# Comparing antibody variants against a DUF4160 domain-containing protein

Target, a bacterial DUF4160 domain-containing protein: MPTVLRVGRFRFYFFSNERQEPPHIHVKAAEDQAKFWLDPLVLAANYGFAARELNEIEQIIVEHQTELLEAWHDYFSQT

Starting antibody Fv, numbered sequentially along each chain: VH: QVQLVQSGAEVKKPGSSVKVSCKASGYTFTDGLISWVRQAPGQGLEYLGYINPDSGATNYNEKFKGRVTITADKSTSTAYMELSSLRSEDTAVYYCARVPFNYLPPDNEYVWGQGTMVTVSS VL: DVVMTQSPLSLPVTLGQPASISCRSSQSLVFLGSNQALNWFQQRPGQSPRRLIYKASNRASGVPDRFSGSGSGTDFTLKISRVEAEDVGVYYCMQDYNRPLTFGQGTKLEIK

Modelled complex:
């Protein structure tokens, strides 16, 4: 699971086996996790975050969306 | 077909503990949180906490932290809630509920168990 | 904690007439754009609760279309367009915006 971004308590990462899916990002804080599609930005799954925390996460993703999309394409364009 | 079946009613003395079971069927047990809620006689609903059965992660209402323990056994698709240091005000029906991870049908079902009456005699 | 306040607490209704239940939160429940972290549950006499409405306005599967939810921010409403005998019970709003999850006090719907 390569870490792409850390902001405060949030760690953003990919799973290496998800090449076939549309661009997305996983986020973790302590034991809570979520998945967001990156284009367009939409919550895909929530594994414990409160709705208020999802707002915080969304703000971070919006601020870094270009960087996250580039990281996705760079990671999965290699062999 | 999602179903949660809880263990039977219990009568307990003050100071003891109780462990209520919640067996899940009709879905993949790790696809959803198991939350616990109680209802004192003639009262409303009160949240206790949850477990993510896949990761084992828990979150507790601070009102009960230190007295409540929530666990899950993936091999039996069963969650447990244990409440210690029982008091008469803990007399309530205790419910488990599946909280779905997905927002879209068909995997978005929010389902409650039948409830377990716990009576703490003074 | 987010405080959820329901009114009325008791609601006698004539069969076939509409019913309306109010729920107010102590803070805004808005998340991810225009979503509302507000749920409605029905508890029939002697039964466990079932979810009627999620995200303030979305009916859960199998819920009759005479039930509708509306509202945003801090003010929410559950409506039953034509009350039927099977609608007797207690109705709860619940917020899942912030921990701990909290419920309103409940509204007991009775047939007059």
């Amino acid at each position: 699971m390569p870490t792409v971004l850390r902001v405060g308590r949030f760690r953003f990462y990919f799973f290496s086996n998800e090449r076939q899916e549309p661009p997305h990002i996983h986020v973790k804080a302590a034991e809570d996790q979520a998945k967001f599609w990156l284009d367009p930005l939409v919550l895909a799954a929530n594994y414990g975050f409160a709705a208020r925390e999802l707002n915080e996460i969304e703000q971070i993703i919006v601020e870094h969306q270009t960087e996250l999309l580039e990281a996705w394409h760079d990671y999965f364009s290699q062999t | 077909q999602v179903q949660l079946v809880q263990s039977g009613a219990e009568v307990k003395k003050p100071g003891s503990s109780v462990k209520v079971s919640c067996k899940a069927s009709g879905y993949t047990f790790t696809d959803g949180l198991i939350s616990w809620v109680r209802q004192a006689p003639g009262q409303g609903l009160e949240y206790l906490g949850y477990i993510n059965p896949d990761s084992g992660a828990t979150n507790y209402n601070e009102k009960f932290k230190g007295r409540v323990t929530i666990t899950a056994d993936k091999s039996t698709s069963t969650a447990y809630m244990e409440l210690s240091s029982l008091r008469s005000e803990d007399t309530a029906v205790y419910y488990c509920a599946r909280v779905p991870f997905n927002y879209l049908p068909p995997d978005n079902e929010y389902v409650w168990g039948q409830g377990t009456m716990v009576t703490v005699s003074s | 904690d987010v405080v959820m306040t329901q009114s009325p607490l008791s609601l006698p209704v004539t069969l076939g007439q509409p019913a309306s239940i109010s729920c107010r939160s102590s803070q805004s429940l808005v998340f991810l754009g225009s979503n509302q972290a507000l749920n409605w549950f029905q508890q029939r006499p002697g039964q466990s609760p079932r979810r009627l409405i999620y995200k303030a306005s979305n009916r859960a599967s199998g819920v009759p279309d005479r039930f509708s939810g509306s509202g945003s921010g801090t003010d929410f409403t559950l409506k039953i367009s034509r009350v039927e005998a099977e609608d007797v019970g207690v109705y709860y709003c619940m917020q899942d915006y912030n921990r701990p999850l909290t419920f309103g006090q409940g509204t007991k719907l009775e047939i007059k």

All structures and outcomes described here came from computed predictions rather than measurements.

1. With heavy-chain phenylalanine 101 to glutamine and light-chain leucine 32 to phenylalanine in place, the binder was predicted to fall far below the starting baseline. Heavy-chain Phe101 had rested against target Asn46 and Tyr47, and light-chain Leu32 against target Phe36, Leu43, Leu54 and Glu58. The candidate could not be placed reliably on the target, so its contacts offered no explanation.

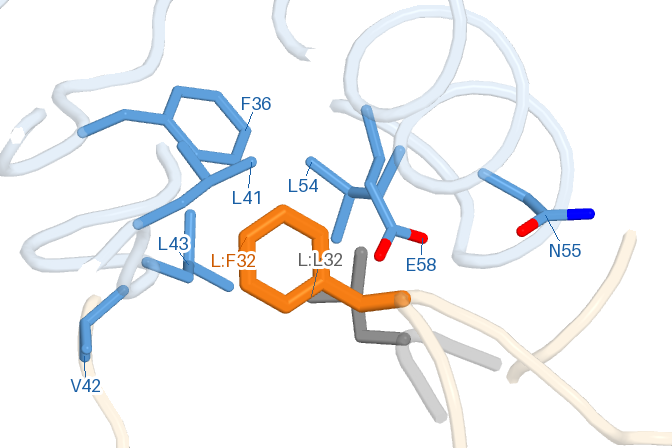
Light-chain leucine 32 (gray) to phenylalanine (orange), with target residues including Phe36, Leu43, Leu54 and Glu58 in blue. Throughout, dashed lines are the polar contacts of just the one model drawn; the text goes by what most predictions agree on, which may be fewer bonds.

2. As a result of light-chain leucine 101 to tyrosine, predicted affinity rose sharply. Leucine had made no lasting target contact, whereas tyrosine reached target Ala50, and light-chain Asp96 gained a backbone-to-backbone hydrogen bond with target Ala51. The larger ring probably filled a gap and steadied the binder's loop. This candidate became the baseline.

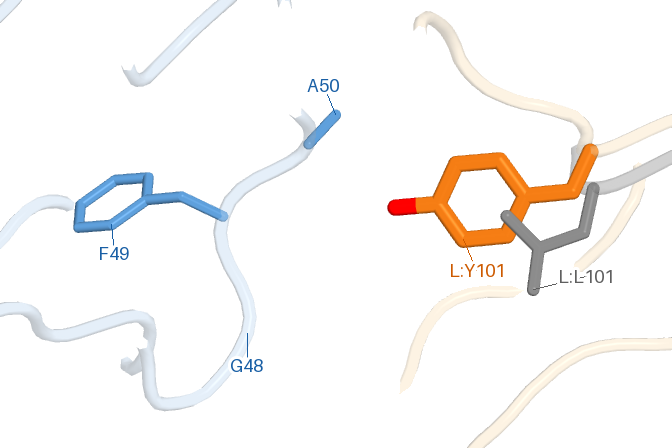
Light-chain leucine 101 to tyrosine, beside target Gly48, Phe49 and Ala50.

3. The thing to know about light-chain valine 30 to threonine was that it left the predicted interaction about the same. Both residues hydrogen-bonded to target Asn55 through their backbone, which likely made the side chain's added polarity unimportant. The baseline kept valine.

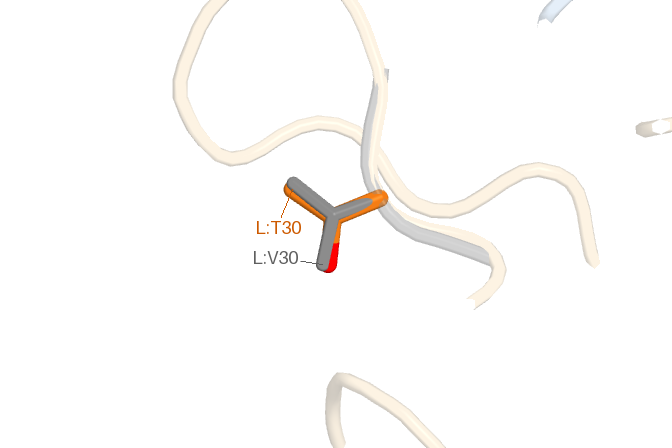
Light-chain valine 30 to threonine, with no target residue near enough to draw.

4. Between the baseline and the candidate with heavy-chain leucine 33 to phenylalanine and light-chain leucine 32 to isoleucine, the better predicted binder was the baseline, by far. Phenylalanine pressed against target Tyr47 and Gly48, which leucine had only grazed. However, isoleucine lost contact with target Leu43, perhaps because it branches nearer the backbone, and light-chain Asp96 lost its bond to target Ala51. Either replacement could have been responsible.

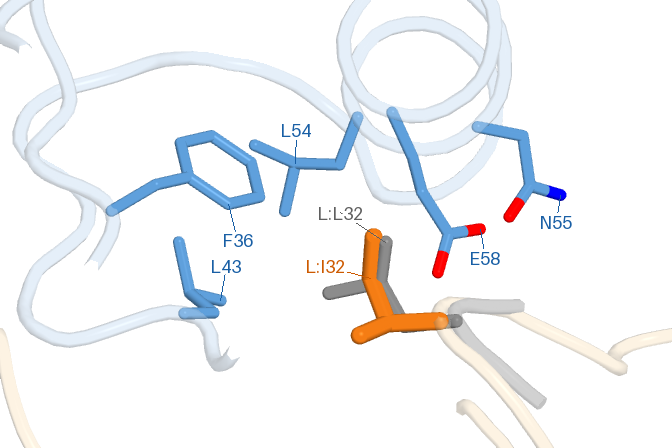
Light-chain leucine 32 to isoleucine, beside target Phe36, Leu43, Leu54 and Glu58.

5. Swapping light-chain phenylalanine 31 to tyrosine and light-chain tyrosine 101 to proline left a far weaker predicted binder than the baseline. Light-chain Tyr31 still lay against target Ala51 and Leu54, but proline gave up target Ala50. Light-chain Asp96 also lost its backbone bond, and light-chain Leu32 parted from target Phe36. Neither replacement was kept.

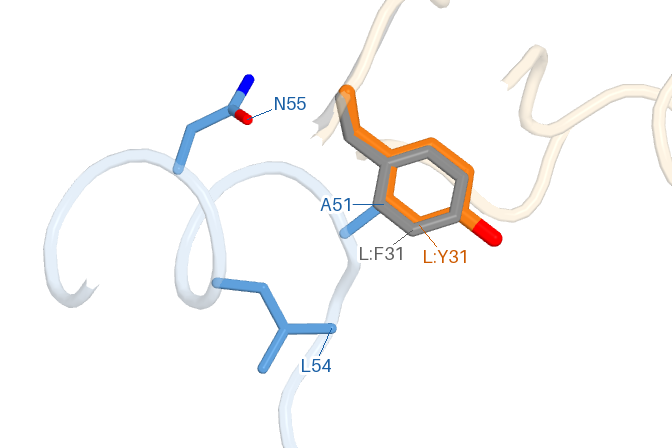
Light-chain phenylalanine 31 to tyrosine, beside target Ala51, Leu54 and Asn55.

6. On this prediction, light-chain arginine 99 to tryptophan made binding weaker than the baseline's. Arginine had formed salt bridges with target Asp32 and Glu53 and a hydrogen bond to the target Gly48 backbone. Tryptophan merely brushed target Ala50, and the backbone bond of light-chain Asp96 disappeared. An uncharged ring apparently could not stand in for a positive charge beside these acids.

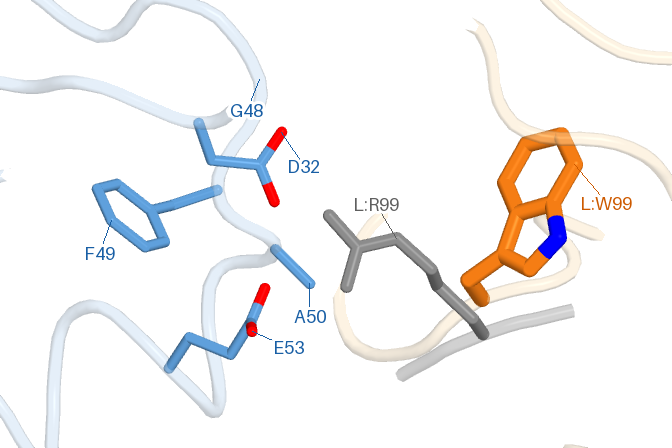
Light-chain arginine 99 to tryptophan, beside target Asp32, Gly48, Ala50 and Glu53.

7. With heavy-chain tyrosine 103 to valine, light-chain asparagine 98 to serine and light-chain arginine 99 to isoleucine in place, the binder was predicted to underperform the baseline severely. Valine preserved contact with target Leu43, but serine lost the hydrogen bond to target Arg52, and isoleucine lost arginine's salt bridges and hydrogen bond. These polar losses plausibly mattered, though their effects could not be separated.

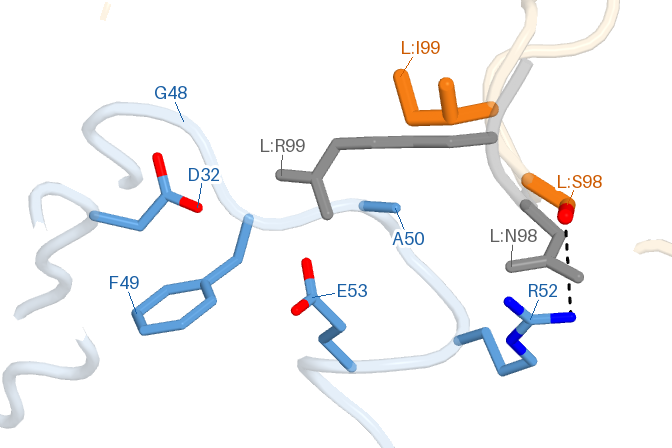
Light-chain arginine 99 to isoleucine and asparagine 98 to serine, beside target Asp32, Arg52 and Glu53.

8. As a result of light-chain phenylalanine 31 to glutamate, much predicted affinity was lost. Glutamate kept contact with target Ala51 but not Leu54. Nearby, light-chain Val30 lost its bond to target Asn55, and light-chain Leu32 left target Leu43. A negative charge against this nonpolar helix surface probably unsettled the binder's loop, and the baseline stood.

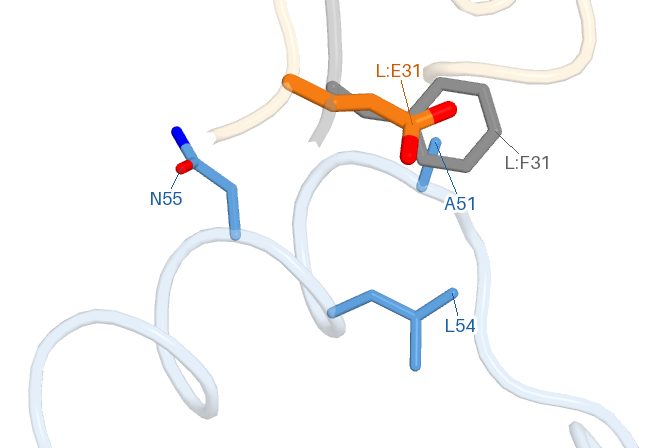
Light-chain phenylalanine 31 to glutamate, beside target Ala51, Leu54 and Asn55.

9. The thing to know about light-chain tyrosine 101 to proline alone was that it weakened the predicted interaction. Contact with target Ala50 vanished along with the backbone bond of light-chain Asp96, again suggesting that tyrosine supported its loop. The drop was smaller than in candidate 5, so light-chain Tyr31 had probably added a cost there.

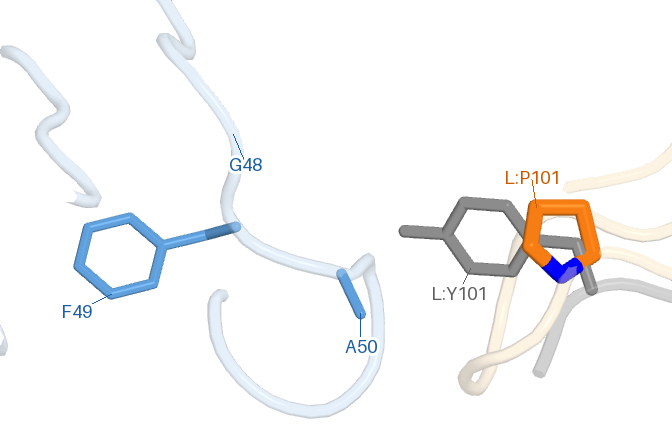
Light-chain tyrosine 101 to proline, beside target Gly48, Phe49 and Ala50.

10. Of the baseline and the candidate with light-chain glycine 33 to leucine and light-chain tyrosine 97 to glutamine, the baseline was predicted to bind far better. Leucine, like glycine, hardly met target Glu58. Glutamine stayed against target Ala51 and Arg52, but traded a backbone bond with Ala51 for a hydrogen bond to the Arg52 backbone. These modest shifts did not explain so large a drop; losing glycine's flexibility may have contributed.

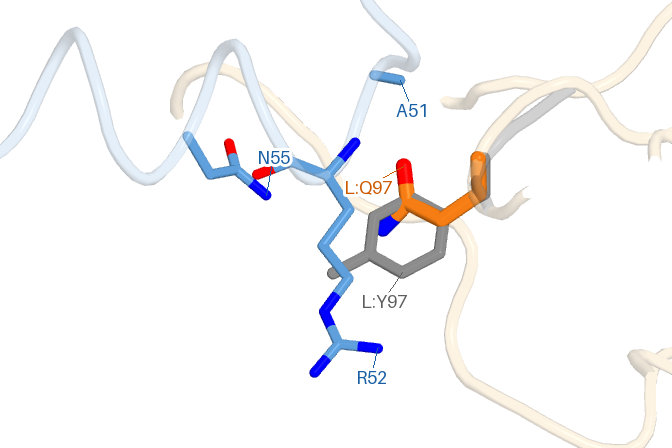
Light-chain tyrosine 97 to glutamine, beside target Ala51, Arg52 and Asn55.

11. Swapping heavy-chain phenylalanine 101 to leucine, light-chain phenylalanine 31 to alanine and light-chain tyrosine 97 to tryptophan left predicted binding about equal to the baseline's. Leucine gained a backbone bond with target Asn46, and heavy-chain Asn102 bonded to the target Ala44 backbone. Alanine and tryptophan both met target Asn55, but light-chain residues 30 to 32 lost much of their former contact. Gains and losses may have cancelled, and the baseline stayed.

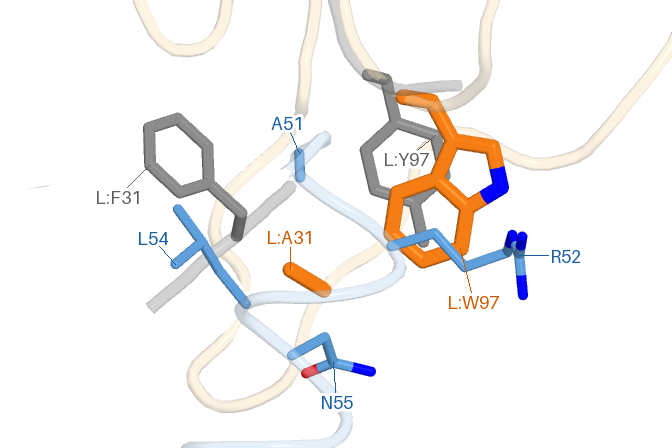
Light-chain tyrosine 97 to tryptophan and phenylalanine 31 to alanine, beside target Ala51, Arg52, Leu54 and Asn55.

12. On this prediction, heavy-chain phenylalanine 101 to valine with light-chain aspartate 96 to tyrosine made binding stronger. Valine kept contact with target Asn46 and Tyr47 and added a backbone bond with Asn46, while heavy-chain Leu33 settled against Tyr47. Tyrosine retained aspartate's backbone bond with target Ala51. The smaller valine may have let the backbones approach, though neither replacement was tested alone. Both entered the baseline.

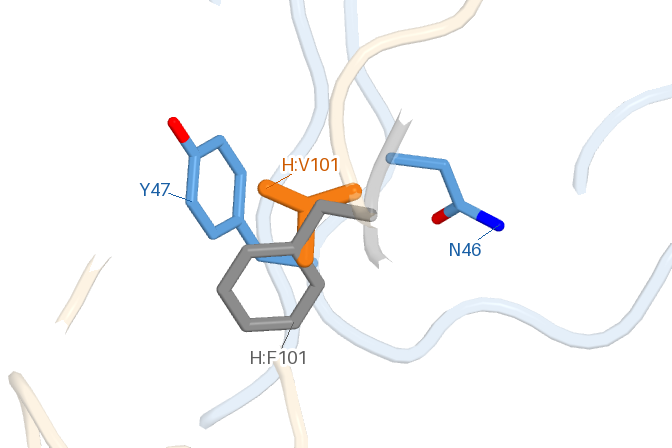
Heavy-chain phenylalanine 101 to valine, beside target Asn46 and Tyr47.

13. With light-chain tyrosine 96 to arginine and light-chain asparagine 98 to serine in place, the binder was predicted to underperform the baseline. Arginine kept the backbone bond with target Ala51, and serine only skimmed target Ala50 and Arg52, as asparagine did in this baseline. The contacts left the decline unexplained.

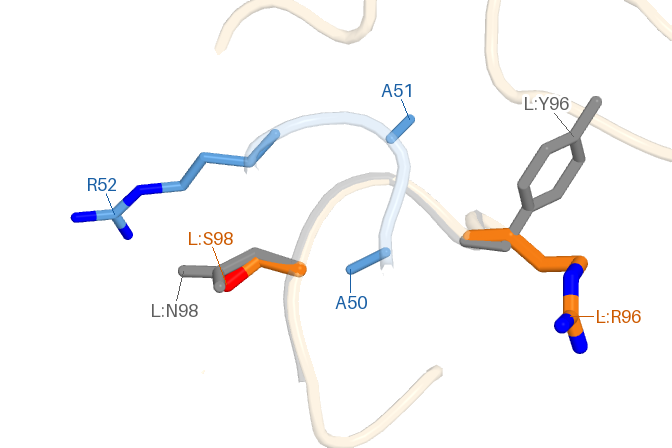
Light-chain tyrosine 96 to arginine and asparagine 98 to serine, beside target Ala50, Ala51 and Arg52.

14. As a result of heavy-chain aspartate 31 to histidine, light-chain asparagine 98 to aspartate and light-chain arginine 99 to lysine, predicted affinity was gained. The new aspartate formed a salt bridge with target Arg52, lysine preserved arginine's contacts, and histidine, like its predecessor, made no stable contact. Heavy-chain Asn59 gained a hydrogen bond to target Glu31, while heavy-chain Tyr103 left target Leu43. Better charge pairing was a plausible but unisolated cause. All three replacements joined the baseline.

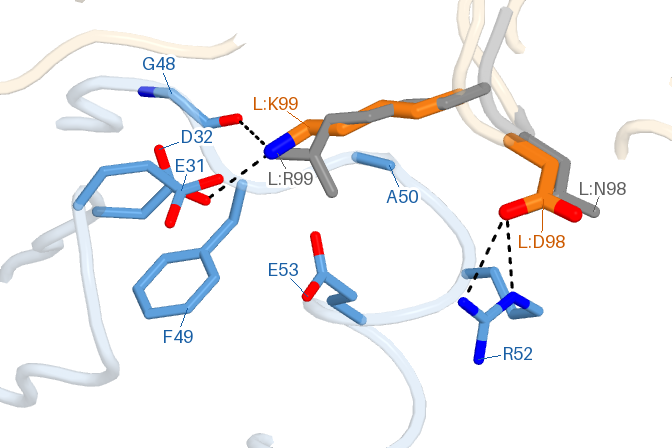
Light-chain arginine 99 to lysine and asparagine 98 to aspartate, beside target Asp32, Arg52 and Glu53.

15. Taken together, the light-chain replacements phenylalanine 31 to leucine, glycine 33 to asparagine and tyrosine 101 to histidine greatly weakened the predicted interaction. Leucine exchanged target Leu54 for Asn55, asparagine made no steady contact, and histidine lost target Ala50. Light-chain Leu32 shifted from target Leu43 and Leu54 to the polar Asn55 and Gln59. Poorer hydrophobic packing probably contributed, even though heavy-chain Tyr103 regained target Leu43. The baseline stood.

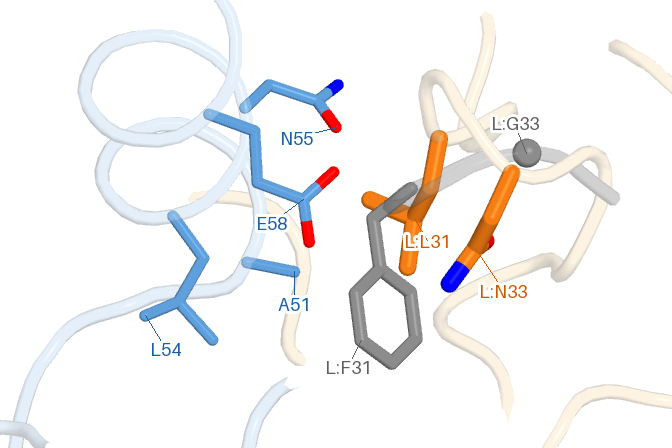
Light-chain phenylalanine 31 to leucine and glycine 33 to asparagine, beside target Ala51, Leu54, Asn55 and Glu58.

16. Between the baseline and the candidate with light-chain tyrosine 96 to histidine and light-chain tyrosine 97 to asparagine, neither was clearly the better predicted binder. Histidine kept the backbone bond with target Ala51. Asparagine lost tyrosine's packing and its bond with Ala51, and light-chain Asp98 no longer packed against target Arg52. An added hydrogen bond from asparagine to the Arg52 backbone may have compensated. Neither replacement was kept.

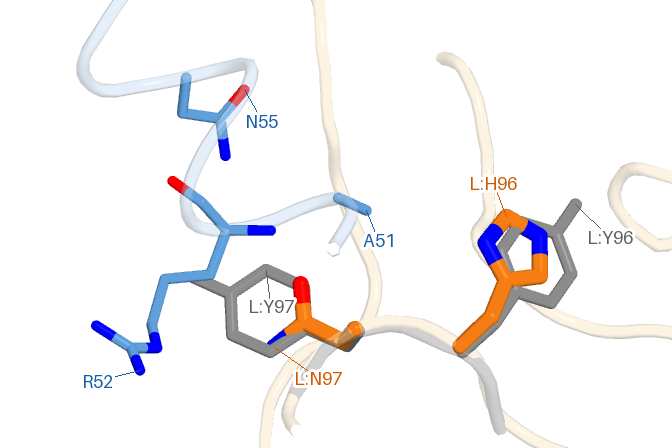
Light-chain tyrosine 97 to asparagine and tyrosine 96 to histidine, beside target Ala51, Arg52 and Asn55.

Candidate 14 was the best overall, with far better predicted binding than the start. It carried heavy-chain His31 and Val101 and light-chain Tyr96, Asp98, Lys99 and Tyr101.

Final sequence: VH: QVQLVQSGAEVKKPGSSVKVSCKASGYTFTHGLISWVRQAPGQGLEYLGYINPDSGATNYNEKFKGRVTITADKSTSTAYMELSSLRSEDTAVYYCARVPVNYLPPDNEYVWGQGTMVTVSS VL: DVVMTQSPLSLPVTLGQPASISCRSSQSLVFLGSNQALNWFQQRPGQSPRRLIYKASNRASGVPDRFSGSGSGTDFTLKISRVEAEDVGVYYCMQYYDKPYTFGQGTKLEIK

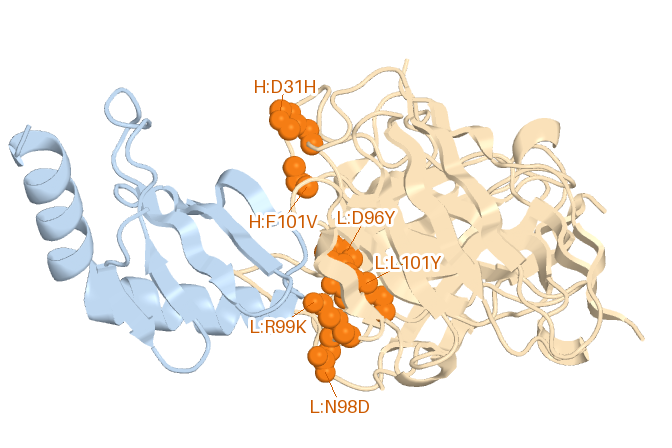
The final complex, with the target pale blue, the binder pale orange and side chains that differ from the start as orange spheres.

The predictions favored a binder whose light chain gripped the target's loop and helix from Gly48 to Glu58. The clearest preference was for light-chain Tyr101 against target Ala50, over leucine or proline. They also favored a positive side chain at light-chain 99 for target Asp32 and Glu53, and hydrophobic light-chain Phe31 and Leu32 across target Ala51, Leu54 and Leu43. An acid at light-chain 98 facing target Arg52, and a compact aliphatic residue at heavy-chain 101 beside target Asn46 and Tyr47, were favored in combination with other replacements. Light-chain 30 and 96 bonded through their backbones and appeared to allow some variety.

The predictions disfavored a negative charge at light-chain 31 and uncharged, hydrophobic side chains at light-chain 99. Candidates that altered light-chain Leu32 or Gly33 also fared far worse, though always alongside other replacements, so keeping both was the cautious reading.